A nanobody against a PerC family regulator from Kluyvera

The starting design is a nanobody that rests its three binding loops, CDR1 to CDR3, on a helical surface near the N-terminus of its target, a PerC family transcriptional regulator from Kluyvera. Nothing here is measured in a lab: both the structures and the effect of each replacement are computed predictions.

Target sequence: MSAEINALIVLAQLNETKGFYRRALRLWREISTHFDADKAQCRLASEKIDNCSLHLRIKSPHDAPAGNDKKQHVERDKLKIQQLLKQGYSIKEVQHMTGRSSAFIYKYNPRSKPIH

Starting design: QVQLQESGGGLVQAGGSLRLSCAVSGSGFIILVTGWYRQAPGKQREFVASIDLNGTPTYRDSVKGRFTISRDNAKNTVYLQMNSLKPEDTAVYYCNAILVNRRGDYTIYSYWGQGTQVTVSS

Backbone model:
Amino acid sequence: MSAEINALIVLAQLNETKGFYRRALRLWREISTHFDADKAQCRLASEKIDNCSLHLRIKSPHDAPAGNDKKQHVERDKLKIQQLLKQGYSIKEVQHMTGRSSAFIYKYNPRSKPIH
Amino acid sequence: QVQLQESGGGLVQAGGSLRLSCAVSGSGFIILVTGWYRQAPGKQREFVASIDLNGTPTYRDSVKGRFTISRDNAKNTVYLQMNSLKPEDTAVYYCNAILVNRRGDYTIYSYWGQGTQVTVSS
């Protein structure tokens, strides 16, 4: 078991306790895609991403405008989406893990269907 | 700046007890996880026990029931109480601390002590 993953989990929980849901969300997303994370840790992270996202929508809908922030990271997120879909995650799970809309996921992954 | 100092190692007869201490010096950080690892000659370093910020301990199966990890937050010190020691517990024991700056939220840092020898004779 990776001490780094455990430390990230504890740090994410600490930020949730302090009400810093944007910071916690970023940490949970890092955990969900971390090389050393096991399936249980990925499932926990997915649940926490949901919880943090709900808090962000209720608390401050204007603090996370989808259009501008997502344009800054389009290439990174495209590659991540392709990786997750190749690993067998559903569109809903990928939307959860990346914070991108289903429209964005479909737009940048029309060719995610297995070619090989 | 951040330093870890182990103490409490030594020579003990099988069935005996030792208490290791790991003091973390410095300021401006939050300790997320502190743990103990050990390495015998010719072997890979292996996890022994850890305790997180919430006080939740984790143990290697072979030491459960014999070793107890605890923390004194006021002193930034973690203890490993080792009871019912066996010759196979002989190793250099290393303290590891994973921490974050109080004003930083994402970057974690890992620090190691120099190690303390534990020798259990039959």
């Amino acid at each position: 078991m990776s001490a780094e993953i455990n430390a990230l989990i504890v740090l994410a929980q600490l930020n949730e306790t302090k009400g810093f849901y944007r910071r916690a969300l970023r940490l949970w997303r890092e955990i969900s895609t971390h090389f050393d994370a096991d399936k249980a840790q990925c499932r926990l992270a997915s649940e926490k991403i949901d919880n943090c996202s709900l808090h962000l929508r209720i608390k401050s809908p204007h603090d996370a405008p989808a259009g501008n922030d997502k344009k800054q990271h389009v290439e990174r997120d495209k590659l991540k989406i392709q990786q997750l879909l190749k690993q067998g995650y559903s569109i809903k799970e990928v939307q959860h893990m990346t914070g991108r809309s289903s429209a964005f996921i479909y737009k940048y992954n029309p060719r995610s269907k297995p070619i090989h | 700046q951040v330093q870890l100092q182990e103490s409490g190692g030594g020579l003990v007869q099988a069935g005996g007890s030792l208490r290791l201490s790991c003091a973390v010096s410095g300021s401006g950080f939050i300790i997320l996880v502190t743990g103990w690892y050990r390495q015998a000659p010719g072997k890979q370093r292996e996890f022994v026990a850890s305790i997180d910020l919430n006080g939740t301990p984790t143990y290697r199966d072979s030491v459960k029931g014999r070793f107890t990890i605890s923390r004194d937050n006021a002193k930034n010190t973690v203890y490993l109480q080792m009871n019912s020691l066996k010759p196979e517990d002989t190793a250099v024991y290393y303290c590891n601390a994973i921490l974050v700056n109080r004003r930083g939220d994402y970057t974690i840092y890992s620090y190691w002590g120099q190690g303390t020898q534990v020798t259990v004779s039959s």

Numbering runs sequentially along each chain and follows no antibody scheme. In the binder's CDR1, Leu32 lies against target Ala7 and Leu11, and Val33 against Asn6 and Ala7. In CDR2, Asp52 and Leu53 both meet target Val10. In CDR3, Ile98 covers target Ala3 and Ala7, Val100 meets Leu11, Ile108 meets Leu8, and Tyr106 leans on Arg23 and Arg26. Each round modifies the reference, meaning the best design so far, and is judged against it.

In round 1, L32V is a large predicted loss for binding. Binder Leu32 reaches target Ala7 and Leu11, whereas the valine variant has no reliably modelled position on the target. Valine is shorter and branches next to the backbone, so it may fit this nonpolar patch poorly despite its similar chemistry. The starting design remains the reference.

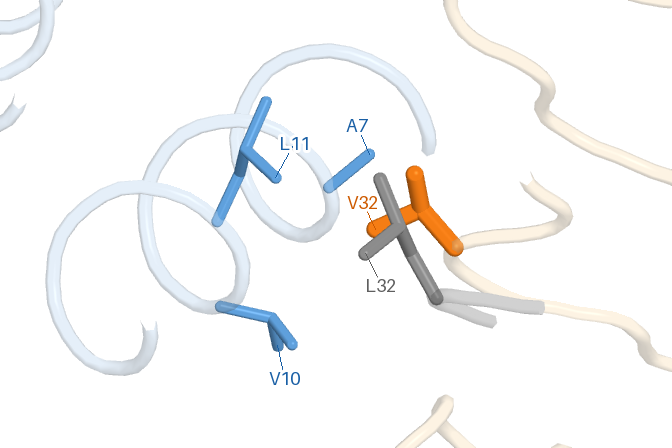
L32V beside target Ala7, Val10 and Leu11, with the old side chain gray, the new one orange and the target's residues blue. Dashes in these pictures mark polar contacts in a single prediction; some don't hold up in repeat predictions, and the text doesn't count them.

In round 2, the L32P+D52P pair sharply reduces predicted affinity and is dropped. The original residues cover target Ala7, Val10 and Leu11, and the variant's placement is uncertain. Proline restricts the backbone and removes its amide hydrogen, so either loop could be distorted.

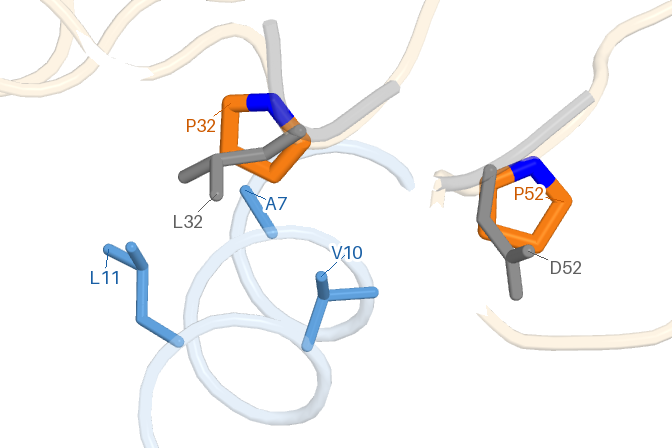
L32P+D52P with target Ala7, Val10 and Leu11.

For round 3's N54L+I108L variant, the interface is predicted to bind far worse, and the reference stands. Binder Asn54 only grazes target Gln13, while Ile108 sits against target Leu8. The variant yields no dependable complex, so the loss of a polar amide cannot be separated from the altered branching at 108.

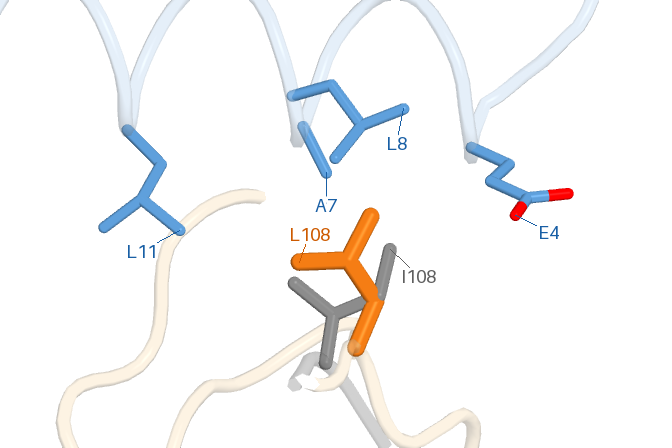
I108L, with the variant laid onto the earlier design's pose, near target Glu4, Ala7, Leu8 and Leu11.

Under L32F+I108V in round 4, predicted affinity moves steeply downward, and neither replacement is kept. The old contacts are with target Ala7, Leu11 and Leu8, and the new ones cannot be assigned with confidence. A ring at 32 may crowd the helix, valine at 108 may fall short of it, or both.

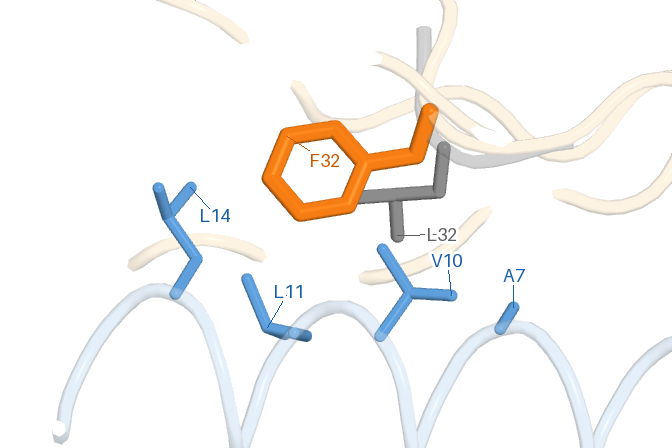
L32F among target Ala7, Val10, Leu11 and Leu14.

In round 5, N54K is a loss for predicted binding, so Asn54 stays. Although that residue only brushes target Gln13, the lysine variant cannot be placed reliably. A long, charged side chain may be unwelcome here, but so light a contact does little to explain the result.

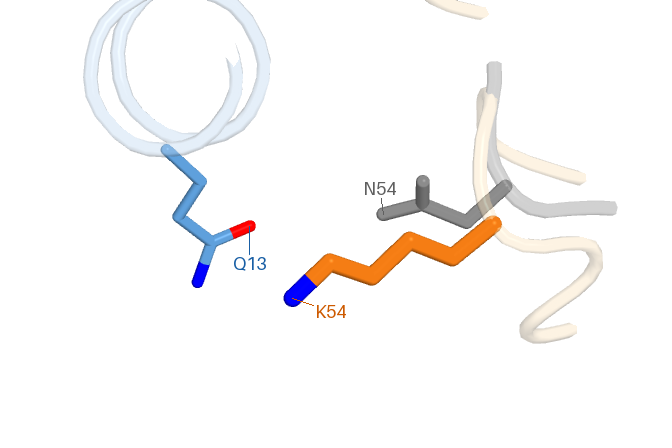
N54K next to target Gln13.

In round 6, the L32I+V100M pair greatly reduces expected affinity and is set aside. Binder Leu32 and Val100 both touch target Leu11, and the variant finds no convincing pose. Rebranching one side chain while lengthening the other plausibly upsets their shared fit around that leucine.

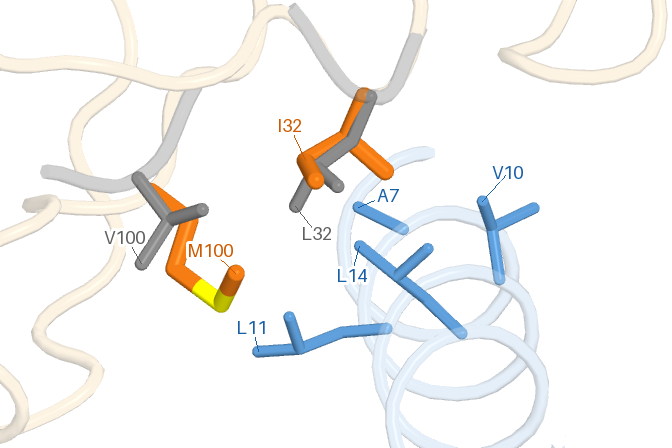
L32I+V100M, with the variant laid onto the earlier design's pose, near target Ala7, Val10, Leu11 and Leu14.

For round 7's L53Y+V100W variant, the modelled interface binds worse, leaving the reference unchanged. Binder Leu53 and Val100 lie on target Val10 and Leu11 respectively, but where their replacements would sit is unclear. One or both aromatic rings may be too bulky to let the loops approach the helix.

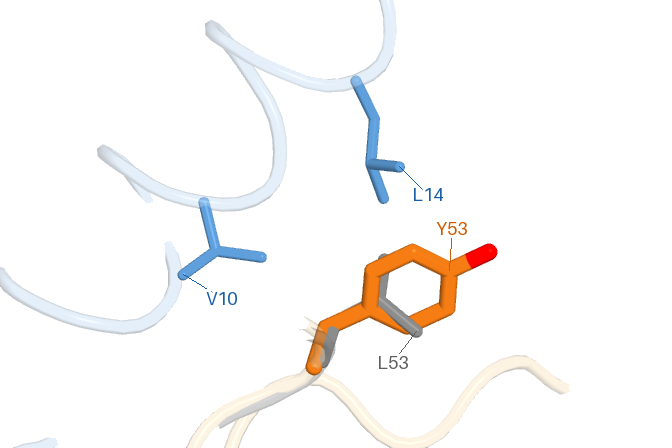
L53Y beside target Val10 and Leu14.

Under I98L+Y106F in round 8, predicted affinity moves upward, and this variant becomes the reference. Binder Leu98 covers target Ala3 and Ala7, as isoleucine does. Phe106 retains the contacts with target Arg23 and Arg26 and adds Leu27, a nonpolar neighbor that may suit a ring without a hydroxyl. Elsewhere, binder Ile30 now meets target Leu14, Asn54 hydrogen-bonds to target Gln13, and Ile108 reaches target Ala7. The whole binder seems to seat more closely, though this round alone cannot say which replacement is responsible.

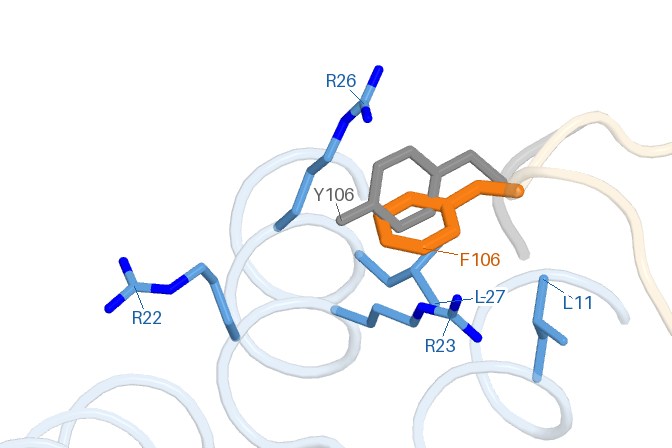
Y106F with target Leu11, Arg22, Arg23, Arg26 and Leu27.

In round 9, L53I+F106H is a large loss for computed binding and is discarded. Binder Ile53 still touches target Val10. His106 touches and hydrogen-bonds to target Arg23 but gives up Arg26 and Leu27, and the bond from binder Asn54 to target Gln13 disappears. The new hydrogen bond apparently does not repay these losses, although either replacement could be the cause.

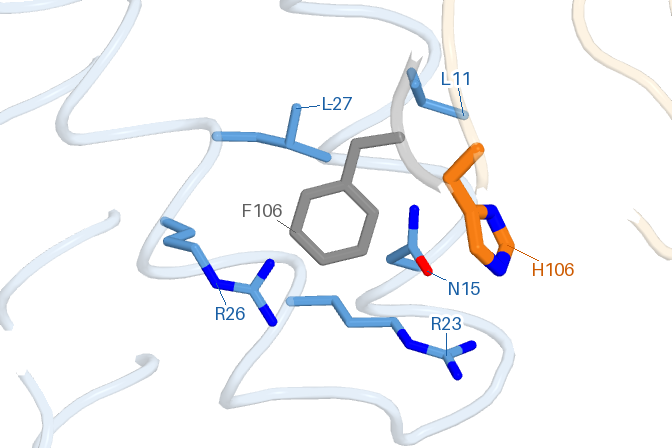
F106H with target Leu11, Asn15, Arg23, Arg26 and Leu27.

In round 10, the L98I replacement strongly reduces predicted affinity, so Leu98 is retained. This undoes half of round 8 and shows that leucine matters when Phe106 is present. Both isomers touch target Ala3 and Ala7, so contact partners alone do not explain the difference. Leucine, branching farther from the backbone, may fit better over these small residues.

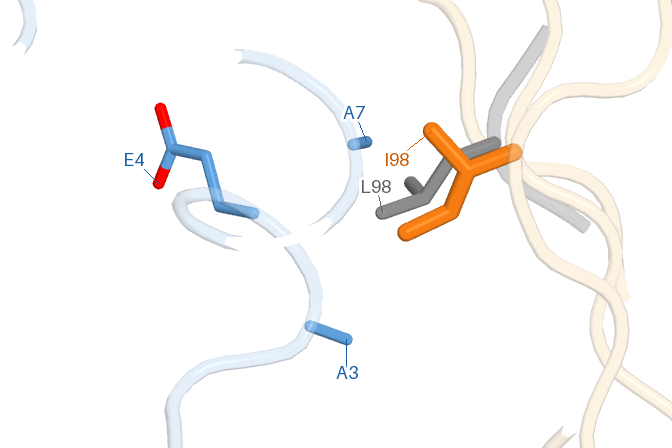
L98I against target Ala3, Glu4 and Ala7.

For round 11's V33I+L53F variant, the interface is expected to bind far worse, and the reference holds. Binder Val33 lies against target Asn6 and Ala7, and Leu53 against Val10, while the variant has no trustworthy arrangement on the target. Both replacements add volume, which suggests crowding at one site or both.

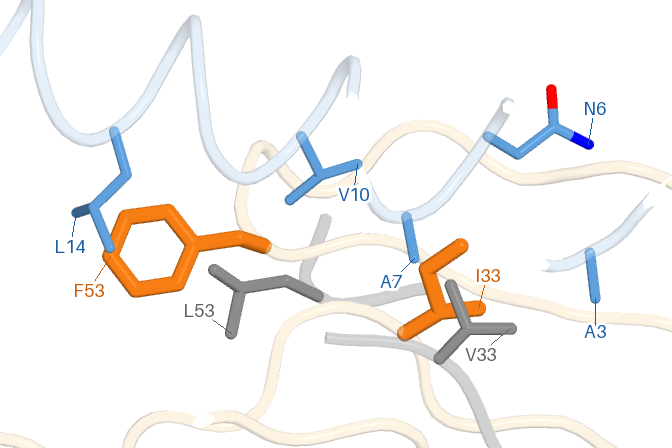
V33I+L53F along target Ala3, Asn6, Ala7, Val10 and Leu14.

Under T58Y+R102N in round 12, computed affinity rises, and both replacements enter the reference. Binder Thr58 has no lasting contact, whereas the longer Tyr58 reaches target Met1, just outside the helix. Binder Asp52 also gains a contact with target Asn6. Neither arginine nor asparagine at 102 consistently touches the target. A wider interface is the visible explanation, but removing the positive charge could contribute too.

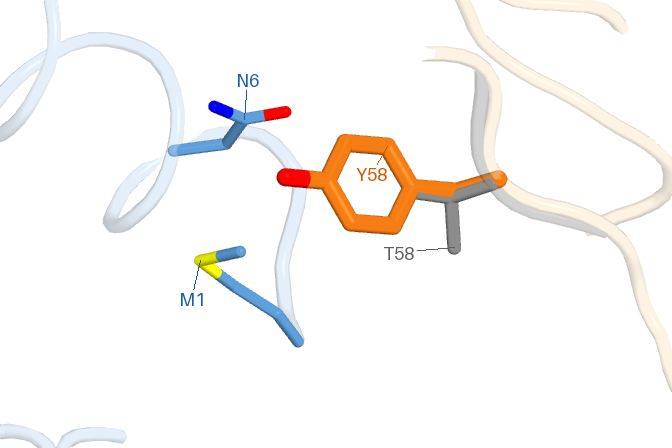
T58Y, with the old binder laid onto the new pose, near target Met1 and Asn6.

In round 13, V33F+D105A is a heavy loss for predicted binding and is not adopted. Binder Val33 sits against target Asn6 and Ala7, Asp105 has no regular partner, and the variant's pose is unresolved. A ring too large for valine's space is the likelier cause, though the pairing leaves that unproven.

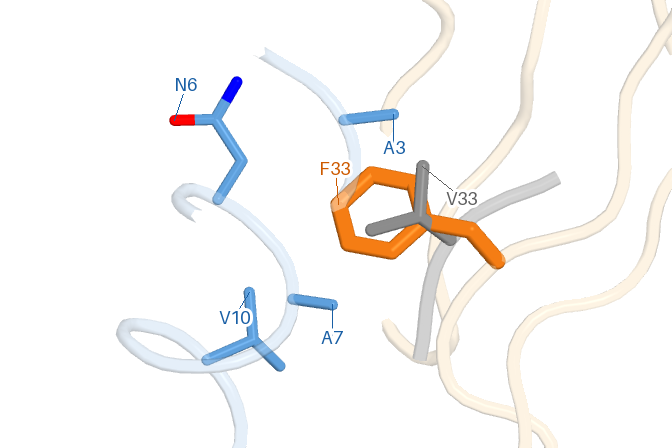
V33F beside target Ala3, Asn6, Ala7 and Val10.

In round 14, the F106L replacement enhances predicted affinity and is carried into the reference. Binder Leu106 keeps phenylalanine's contacts with target Arg23 and Leu27 but lets go of Arg26. An aromatic ring thus appears unnecessary. Leucine may fit more comfortably against Leu27 and the hydrocarbon stretch of Arg23, with quality of fit outweighing the lost contact.

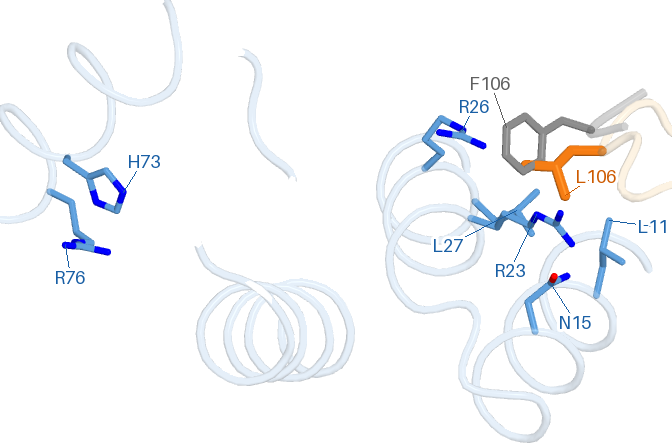
F106L among target residues including Leu11, Asn15, Arg23, Arg26 and Leu27.

For round 15's V100T+D105L variant, the interface is predicted to bind about the same, so the reference is unchanged. Binder Thr100, close to valine in shape, still meets target Leu11. Unlike Asp105, Leu105 lies against target Lys18 and Phe20 and makes a backbone hydrogen bond to Asn15. Binder Gly104 adds a backbone hydrogen bond to target Arg23. These additions may be worth little, or may be offset by placing threonine's hydroxyl beside a nonpolar residue.

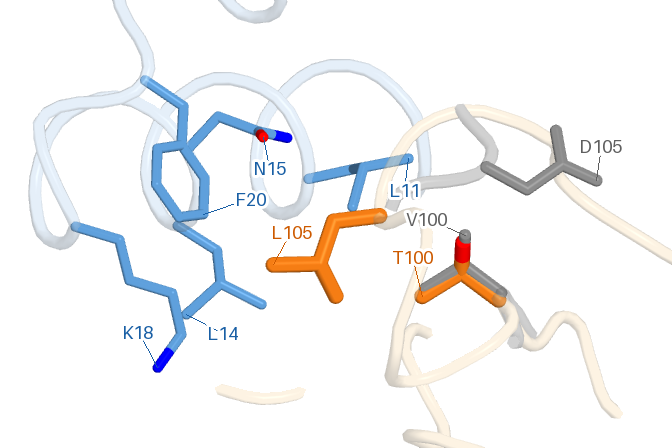
V100T+D105L, with the old binder laid onto the new pose, near target Leu11, Leu14, Asn15, Lys18 and Phe20.

Under Y58L+I108V in round 16, expected affinity falls a long way, and the pair is dropped. In the current reference, binder Tyr58 touches target Met1 and Asn6, but Leu58 keeps only Met1. Binder Ile108 rests on target Ala7, Leu8 and Leu11, which Val108 merely skims. Binder Phe47 picks up Met1, yet Leu32 loses target Val10, and Asp52 loses both its packing and its hydrogen bond with target Asn6. Together, the smaller side chains seem to loosen the fit well beyond their own positions.

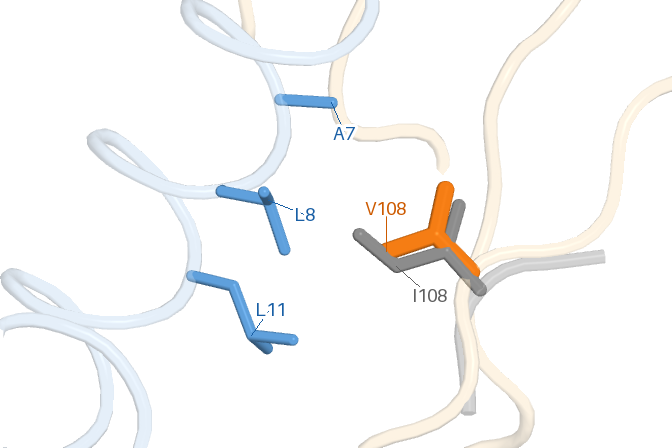
I108V against target Ala7, Leu8 and Leu11.

In round 17, L32A+Y58F is a large loss for modelled binding, and the reference stays. Binder Leu32 spans target Ala7, Val10 and Leu11, and Tyr58 meets Met1 and Asn6, but the variant cannot be confidently positioned. Alanine removes most of a central nonpolar side chain, a likely cost given round 1, though the missing tyrosine hydroxyl may also matter.

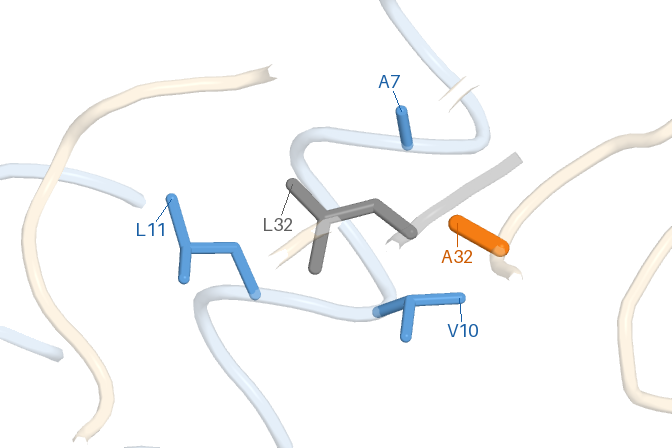
L32A beside target Ala7, Val10 and Leu11.

The best design overall is the one from round 14. It carries T58Y+I98L+R102N+Y106L relative to the start, is predicted to bind far better, and has a confidently modelled interface.

Final design: QVQLQESGGGLVQAGGSLRLSCAVSGSGFIILVTGWYRQAPGKQREFVASIDLNGTPYYRDSVKGRFTISRDNAKNTVYLQMNSLKPEDTAVYYCNALLVNNRGDLTIYSYWGQGTQVTVSS

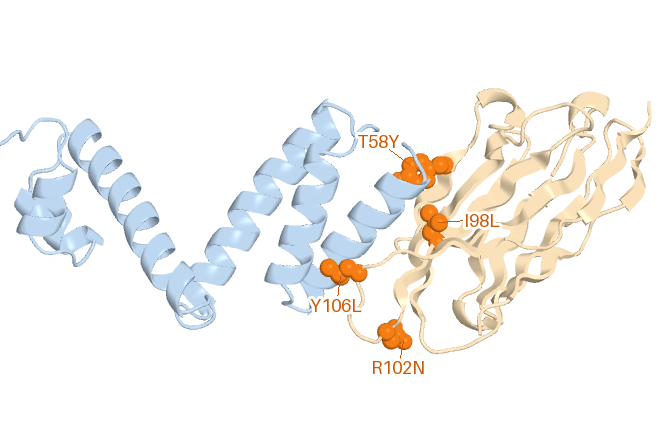
The whole final complex, with the target pale blue, the binder pale orange and the side chains that differ from the start as orange spheres.

The predictions favor a binder that covers the target's nonpolar helical face, from Ala3 to Leu14, with closely fitted aliphatic side chains. The binder's core is Leu32, Val33, Leu53, Leu98, Val100 and Ile108, with Ile30 reaching target Leu14. Shape matters as well as hydrophobicity: single replacements strongly favor leucine over valine at 32 and over isoleucine at 98. Around this core, the predictions favor leucine at 106 against target Arg23 and Leu27, and polar Asp52 and Asn54 to hydrogen-bond with target Asn6 and Gln13. They also favor tyrosine at 58 against target Met1 and Asn6, though its gain is seen only together with Asn102.

The predictions argue against lysine at 54. On the less direct evidence of paired replacements, they also discourage proline at 32 or 52, bulky rings at 32, 33, 53 or 100, histidine at 106, and smaller side chains at 58 or 108. Extra contacts alone do not ensure better predicted binding, and the favored designs preserve the snug nonpolar core while extending its edges.